Student: The target is a nucleotidyl transferase AbiEii/AbiGii toxin family protein: MSHWESLFDEAVSIIAQANKSFPIVDSWTFGGGTALMLQINHRESFDIDIFIDDPQVLPYLNPTTQGYTLKMNPDDYQSDGTHALKIIFKEIGEIDYICAPGLTDEPTSRVSVRGVEVDLETPAEIIAKKVHYRGSTLQPRDMFDIACVARAYGDDYIIEALLPFKEKAAAALNVAENMDEGFARKIMGKLLFRDGYGDIAKSAQATTVSLLRSVCEHEPSVSVSPSSPSPR

The starting binder is a nanobody: QLQLVESGGGLVQAGGSLRLSCTASGSAFVMGWFRQGPGKEREFVAYIKILTGPTYYADSVKGRFTISRDNAKNTLYLQMNSLKSEDTAVYYCAVLPPDPNSAAVWGKGTRVTVSS

Where do they meet?

Tutor: Everything said here about structure and binding comes from computed predictions, not measurements. Numbering runs sequentially along each chain, without an antibody scheme. The target offers a loop containing Ser21, Phe22, Pro23, Ile24 and Asp26, and a helical surface bearing Gln56, Val57, Pro59, Tyr60 and Gln66. Binder Val30, Phe34, Tyr47, Ala94 and Leu96 surround target Phe22, while binder Lys49 forms a salt bridge with target Asp54.

Student: The first design changes the binder by Thr52→Tyr and Pro100→Tyr. What happens?

Tutor: Thr52 grazes target Gln56, while Pro100 rests on target Pro59 and Tyr60 and hydrogen-bonds through its backbone to Gln66. The pair is predicted to be tolerated without benefit, so the start is kept. Tyr52 finds no stable partner, and Tyr100 repeats the proline's contacts, suggesting they don't require proline.

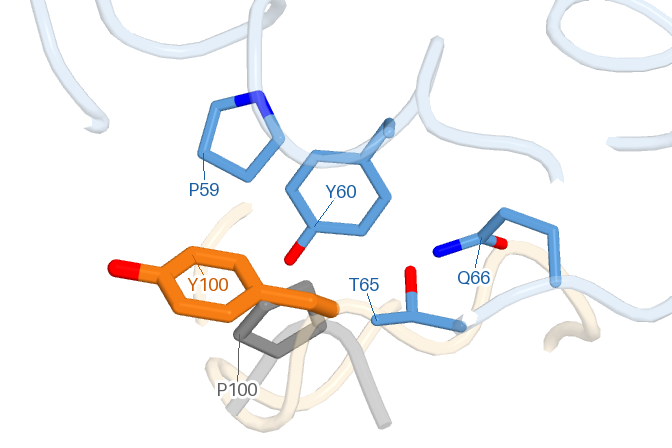
Pro100→Tyr, with the old side chain gray, the new one orange, and target Pro59, Tyr60, Thr65 and Gln66 blue. In every panel, a dashed line is a polar contact in that particular model; the text counts only contacts that most of the models share.

Student: What about Tyr47→Pro with Leu51→Phe?

Tutor: Tyr47 lies against target Phe22, Pro23 and Ile24 and hydrogen-bonds to the Pro23 backbone; Leu51 only brushes target Gln56. Predicted affinity decreases sharply, and no reliable binding arrangement emerges. Proline removes the aromatic ring and may distort its strand, though either substitution could contribute.

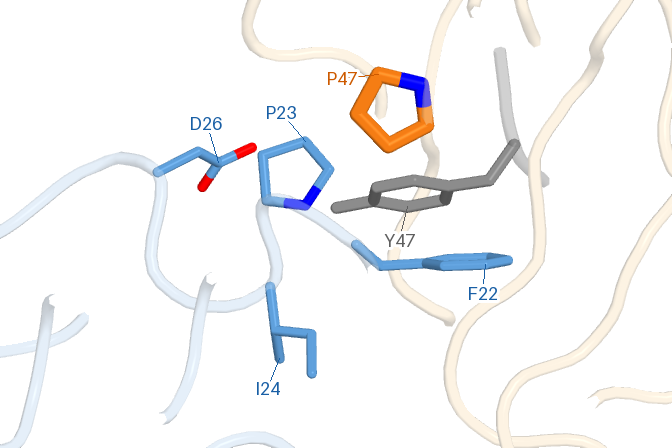
Tyr47→Pro beside target Phe22, Pro23, Ile24 and Asp26.

Student: And Pro97→Gly with Pro100→Gly?

Tutor: Their backbones bond to target Tyr60 and Gln66 respectively, and the Pro100 ring meets target Pro59 and Tyr60. This design is predicted to be advantageous and becomes the best design so far. Both hydrogen bonds survive and binder Leu96 reaches target Tyr60, although the ring's packing goes and binder Tyr56 leaves target Asp26. A more flexible loop may settle better against the helical surface.

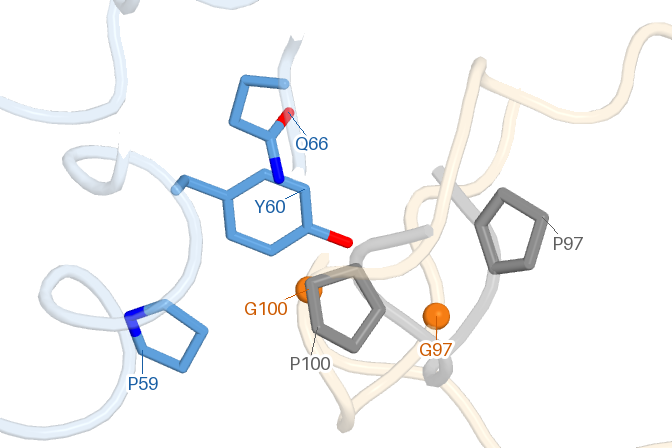
Pro97→Gly and Pro100→Gly near target Pro59, Tyr60 and Gln66.

Student: How do Val30→Asp and Asn101→Tyr fare on that background?

Tutor: Val30 contacts target Phe22, and Asn101 skims target Tyr60. The calculation strongly disfavors the pair. The binder cannot be placed with confidence, but burying a charge beside Phe22 is a plausible cost.

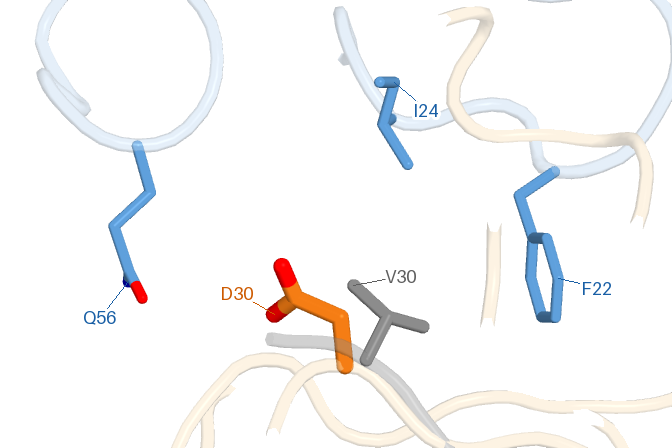
Val30→Asp laid onto the earlier design's pose, with target Phe22, Ile24 and Gln56.

Student: What do Tyr47→Trp and Thr52→Asn do?

Tutor: Tyr47 covers target Phe22, Pro23 and Ile24, whereas Thr52 hardly reaches target Gln56. Predicted affinity is about unchanged, and neither substitution is kept. Trp47 retains Phe22, Pro23 and the bond to the Pro23 backbone, trading Ile24 for target Asp26; Asn52 has no lasting contact. Another aromatic hydrogen-bond donor can apparently do the tyrosine's job.

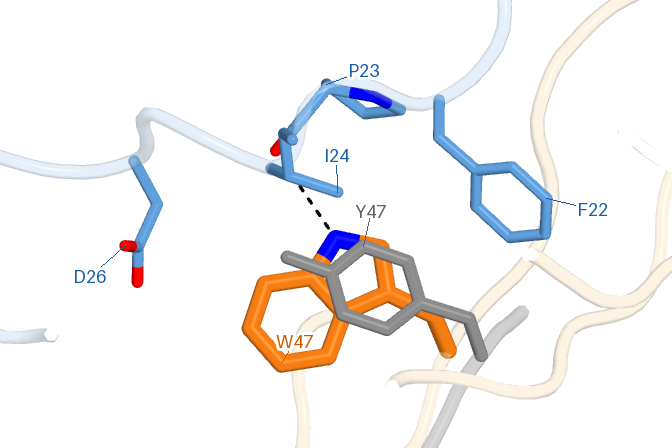
Tyr47→Trp with target Phe22, Pro23, Ile24 and Asp26.

Student: Suppose the design carries Gly32→Ala and Ser102→Asp.

Tutor: Gly32 is at the fringe of target Phe22, and Ser102 at that of target Tyr60. The combination is computed to be unfavorable. Ala32 now presses on Phe22, but binder Tyr47 loses that ring, and Asp102 holds nothing steadily. Despite new target contacts for binder Phe29 and Lys49, the added methyl may disturb how Phe22 sits, or the new charge may be costly.

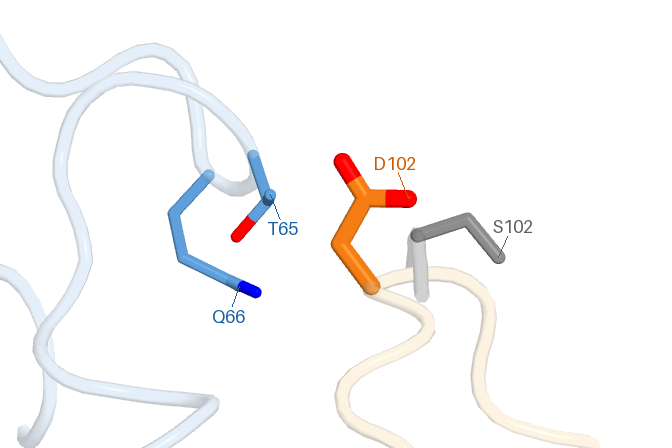
Ser102→Asp near target Thr65 and Gln66.

Student: What follows from Phe29→Ile and Gly97→Ala?

Tutor: Phe29 spans target Ile24, Gln56 and Tyr60, and the Gly97 backbone bonds to that tyrosine. These substitutions are predicted to be very damaging, leaving no trustworthy model of the complex. Isoleucine may be unable to cover the surface that a flat ring does, though its effect isn't isolated.

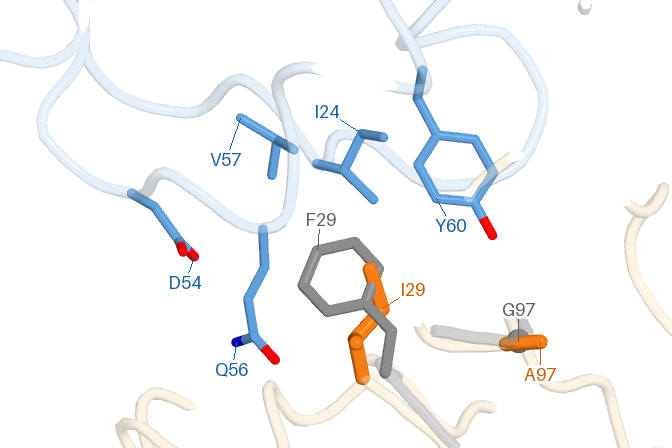
Phe29→Ile and Gly97→Ala with target Ile24, Gln56, Val57 and Tyr60.

Student: And Gly97→Arg together with Asp99→Phe?

Tutor: Gly97 has its backbone bond to target Tyr60, while Asp99 has no consistent partner. Predicted affinity increases, making this the best design so far. Arg97 keeps the bond, and Phe99 lightly touches target Pro59 and Tyr60. Binder Tyr56 regains target Asp26, while binder Leu96 loses Tyr60. These small shifts don't clearly explain the gain.

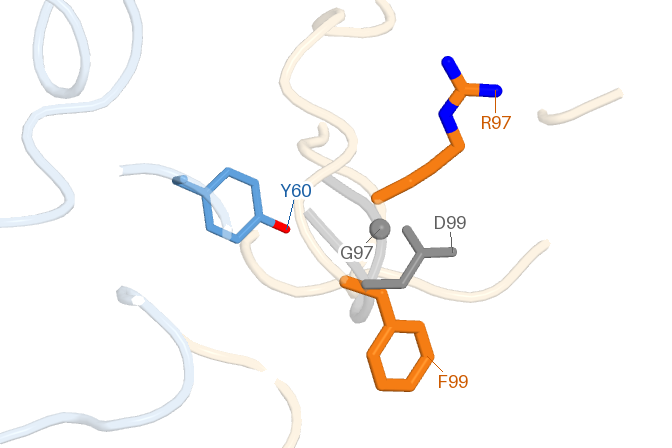
Gly97→Arg and Asp99→Phe beside target Tyr60.

Student: What is the result of Tyr47→Ile with Gly100→Val?

Tutor: Here Tyr47 sits on target Phe22 and Pro23, bonding to the latter's backbone, and the Gly100 backbone bonds to target Tyr60 and Gln66. The design is predicted to diminish binding greatly. Ile47 keeps the packing and Val100 just grazes target Pro59 and Tyr60, but those hydrogen bonds all vanish. Losing polar anchors on both parts of the site is the likely cause.

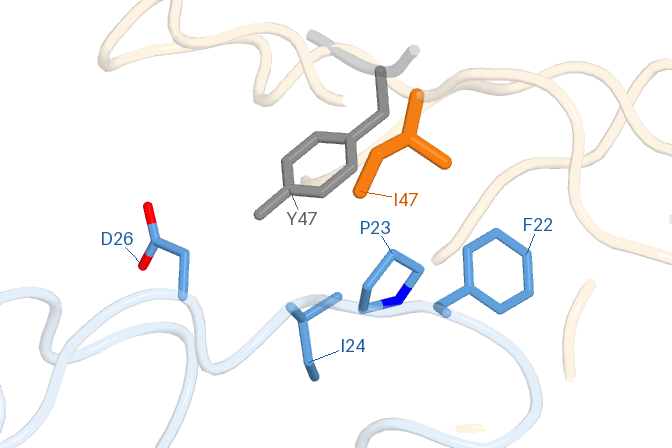
Tyr47→Ile against target Phe22, Pro23, Ile24 and Asp26.

Student: How about Tyr47→Leu and Tyr56→Phe?

Tutor: Tyr47 has the contacts just described, and binder Tyr56 leans on target Pro23 and Asp26. This pair is disfavored by the calculation. Leu47 still meets target Phe22 and Pro23 but lacks the hydrogen bond, and Phe56 loses Asp26. Either hydroxyl may matter, since this loop offers polar groups as well as greasy ones.

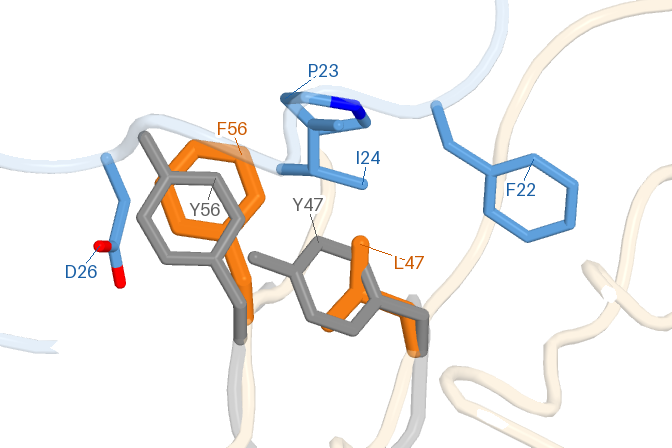
Tyr47→Leu and Tyr56→Phe with target Phe22, Pro23, Ile24 and Asp26.

Student: What happens with Arg97→Pro and Ala104→Val?

Tutor: Arg97 bonds through its backbone to target Tyr60, and Ala104 scarcely reaches target Phe22. The pair is predicted to boost binding and is carried forward as the best design so far. Val104 packs against Phe22, probably filling out the hydrophobic pocket around it. The restored Pro97 keeps the backbone bond, binder Phe99 adds another to Tyr60, and binder Leu96 touches that tyrosine again.

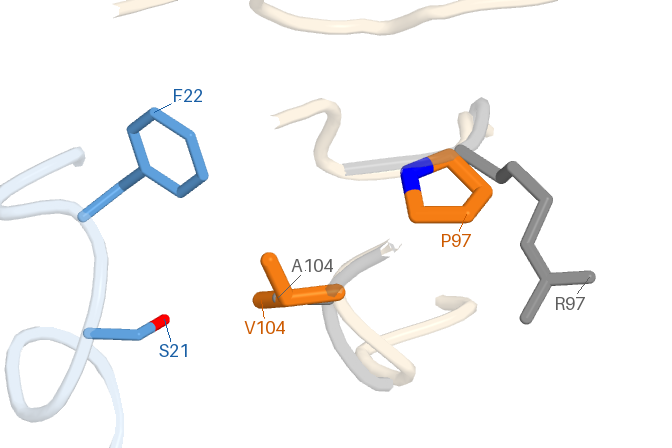
Arg97→Pro and Ala104→Val, shown with target Ser21 and Phe22.

Student: And Leu51→Glu with Ser102→Ala?

Tutor: Leu51 brushes target Gln56, and Ser102 now hydrogen-bonds to target Gln66. The result is computed to be neutral, so neither is adopted. Glu51 stays peripheral, and Ala102 gives up the bond, only skimming target Tyr60 and Gln66. That bond therefore seems dispensable.

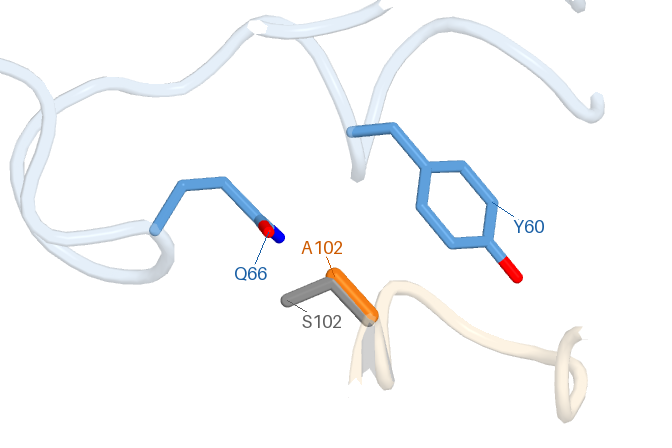
Ser102→Ala near target Tyr60 and Gln66.

Student: What do Phe29→Leu and Gly32→Phe give?

Tutor: Phe29 covers target Ile24, Gln56, Val57 and Tyr60, while Gly32 lies just within reach of target Phe22. They are computed to be highly unfavorable, with no dependable placement of the binder. A ring at 32 could occupy the space Phe22 needs, and leucine at 29 may cover too little.

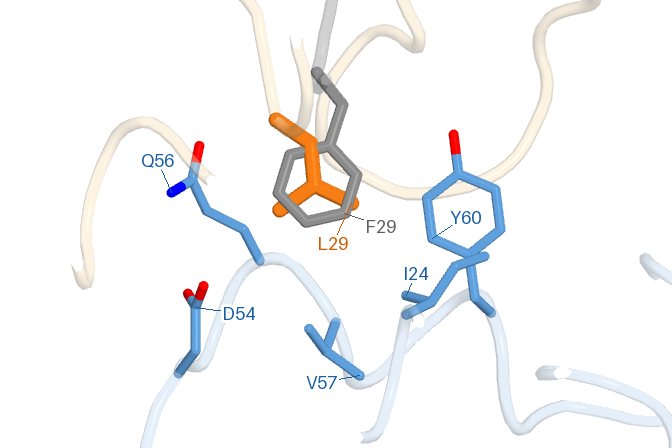
Phe29→Leu among target Ile24, Asp54, Gln56, Val57 and Tyr60.

Student: How does Met31→Glu with Leu96→Phe compare?

Tutor: Met31 has only marginal contact with target Phe22, but Leu96 nestles among target Phe22, Ile24 and Tyr60. Predicted affinity decreases steeply. The modelled complex is too uncertain to read, so crowding at 96 and an unwelcome charge at 31 both remain possible.

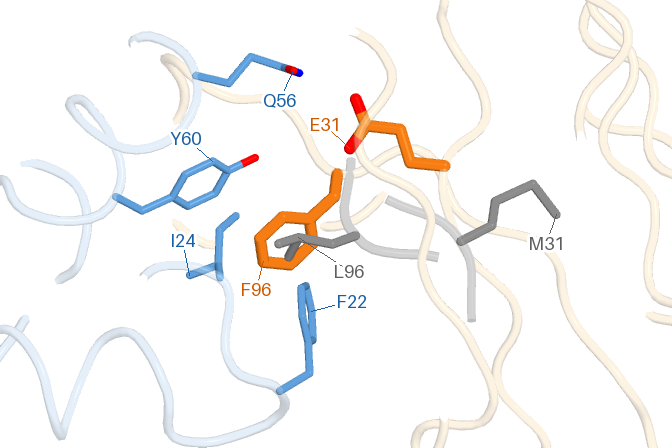
Met31→Glu and Leu96→Phe with target Phe22, Ile24, Gln56 and Tyr60.

Student: And Thr52→Tyr with Leu96→Tyr?

Tutor: Thr52 grazes target Gln56, and Leu96 bridges target Phe22, Ile24 and Tyr60. The design is strongly disfavored by the calculation. Tyr96 keeps the same partners and Tyr52 stays at the edge, so the contacts offer little explanation. Because Tyr52 is tolerated in an earlier design, suspicion falls on an aromatic ring fitting poorly at 96.

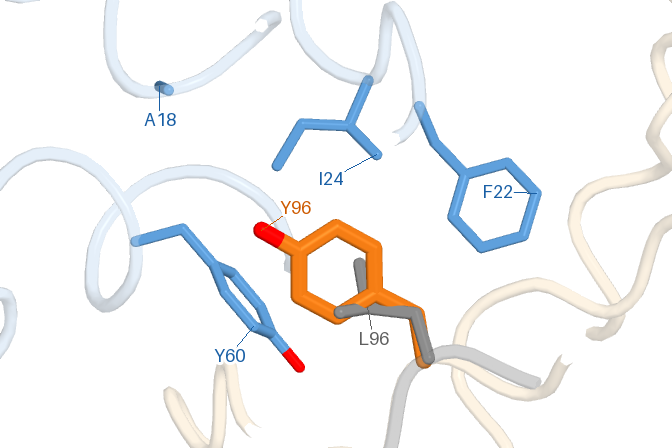
Leu96→Tyr amid target Ala18, Phe22, Ile24 and Tyr60.

Student: What about Ala94→Val and Gly100→Val?

Tutor: Ala94 touches target Phe22, and the Gly100 backbone bonds to target Tyr60 and Gln66. This is predicted to be severely damaging. Val94 still meets Phe22, but Val100 loses both bonds, and binder Lys49 exchanges its salt bridge with target Asp54 for contacts with target Ile24. Proline and tyrosine at 100 allow the Gln66 bond, so valine's branching near the backbone may be the trouble, perhaps alongside crowding at 94.

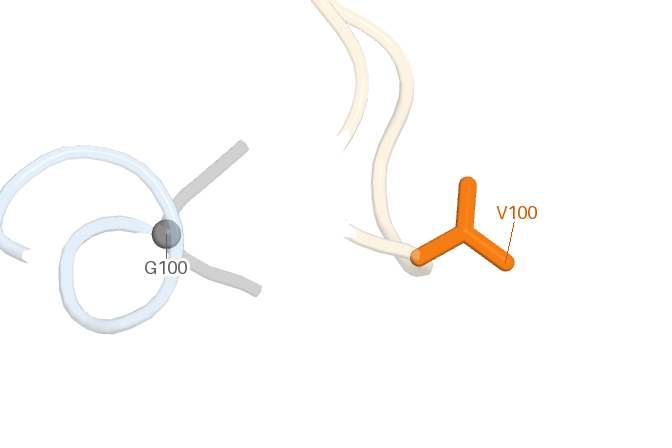
Gly100→Val, with the old binder laid onto the new pose.

Student: What comes of Ser102→Ala with Val104→Ala?

Tutor: Ser102 bonds to target Gln66, and Val104 rests against target Phe22. The pair is predicted to diminish binding. Both alanines make only glancing contacts, and binder Tyr47 loses target Ile24. Since Ala102 is tolerated alongside Glu51, the lost valine packing is the likelier cause.

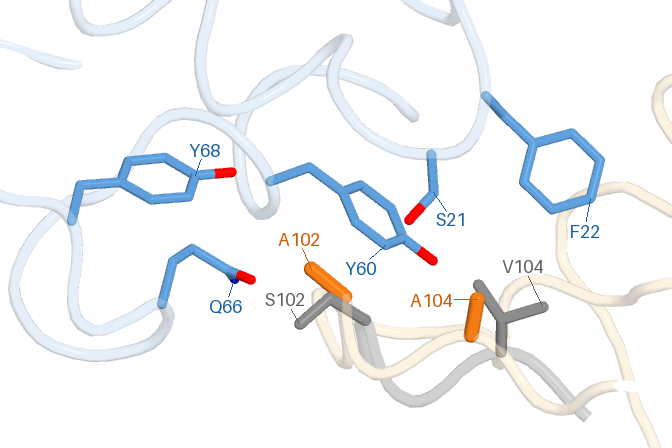
Ser102→Ala and Val104→Ala with target Ser21, Phe22, Tyr60 and Gln66.

Student: Which design ranks highest overall?

Tutor: The one produced by Arg97→Pro and Ala104→Val: QLQLVESGGGLVQAGGSLRLSCTASGSAFVMGWFRQGPGKEREFVAYIKILTGPTYYADSVKGRFTISRDNAKNTLYLQMNSLKSEDTAVYYCAVLPPFGNSAVVWGKGTRVTVSS

It differs from the start by Asp99→Phe, Pro100→Gly and Ala104→Val. Its interface is modelled with confidence, and it is predicted to bind far better than the start.

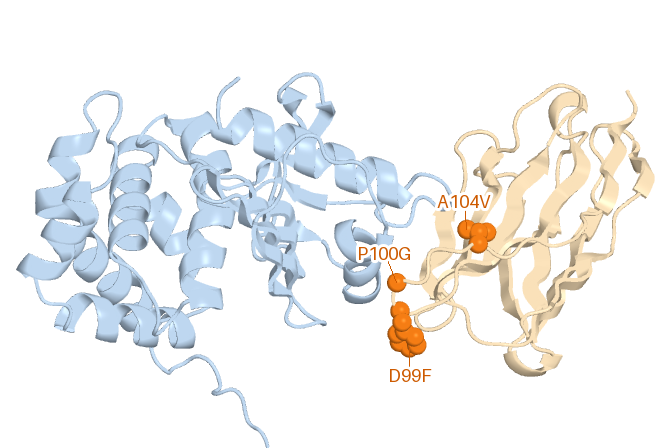
The final complex, with the target pale blue, the binder pale orange and side chains that differ from the start as orange spheres.

Student: So what does this target want from a binder?

Tutor: The predictions favor a snug hydrophobic pocket for target Phe22, built from binder Val30, Phe34, Tyr47, Ala94, Leu96 and Val104, with Gly32 leaving room. Binder position 47 does best with tyrosine or tryptophan, which can both pack and donate a hydrogen bond to the target Pro23 backbone. Binder Phe29 and Leu96 link that loop to target Tyr60, while the binder backbone at 97, 99 and 100 bonds to the helical surface. Binder positions 51, 52 and 102 appear more forgiving.

Because the substitutions come in pairs, individual blame is tentative. Still, the calculations disfavor designs with an aliphatic residue at 29 or 47, a negative charge at 30 or 31, extra bulk at 32, 94 or 96, or valine at 100.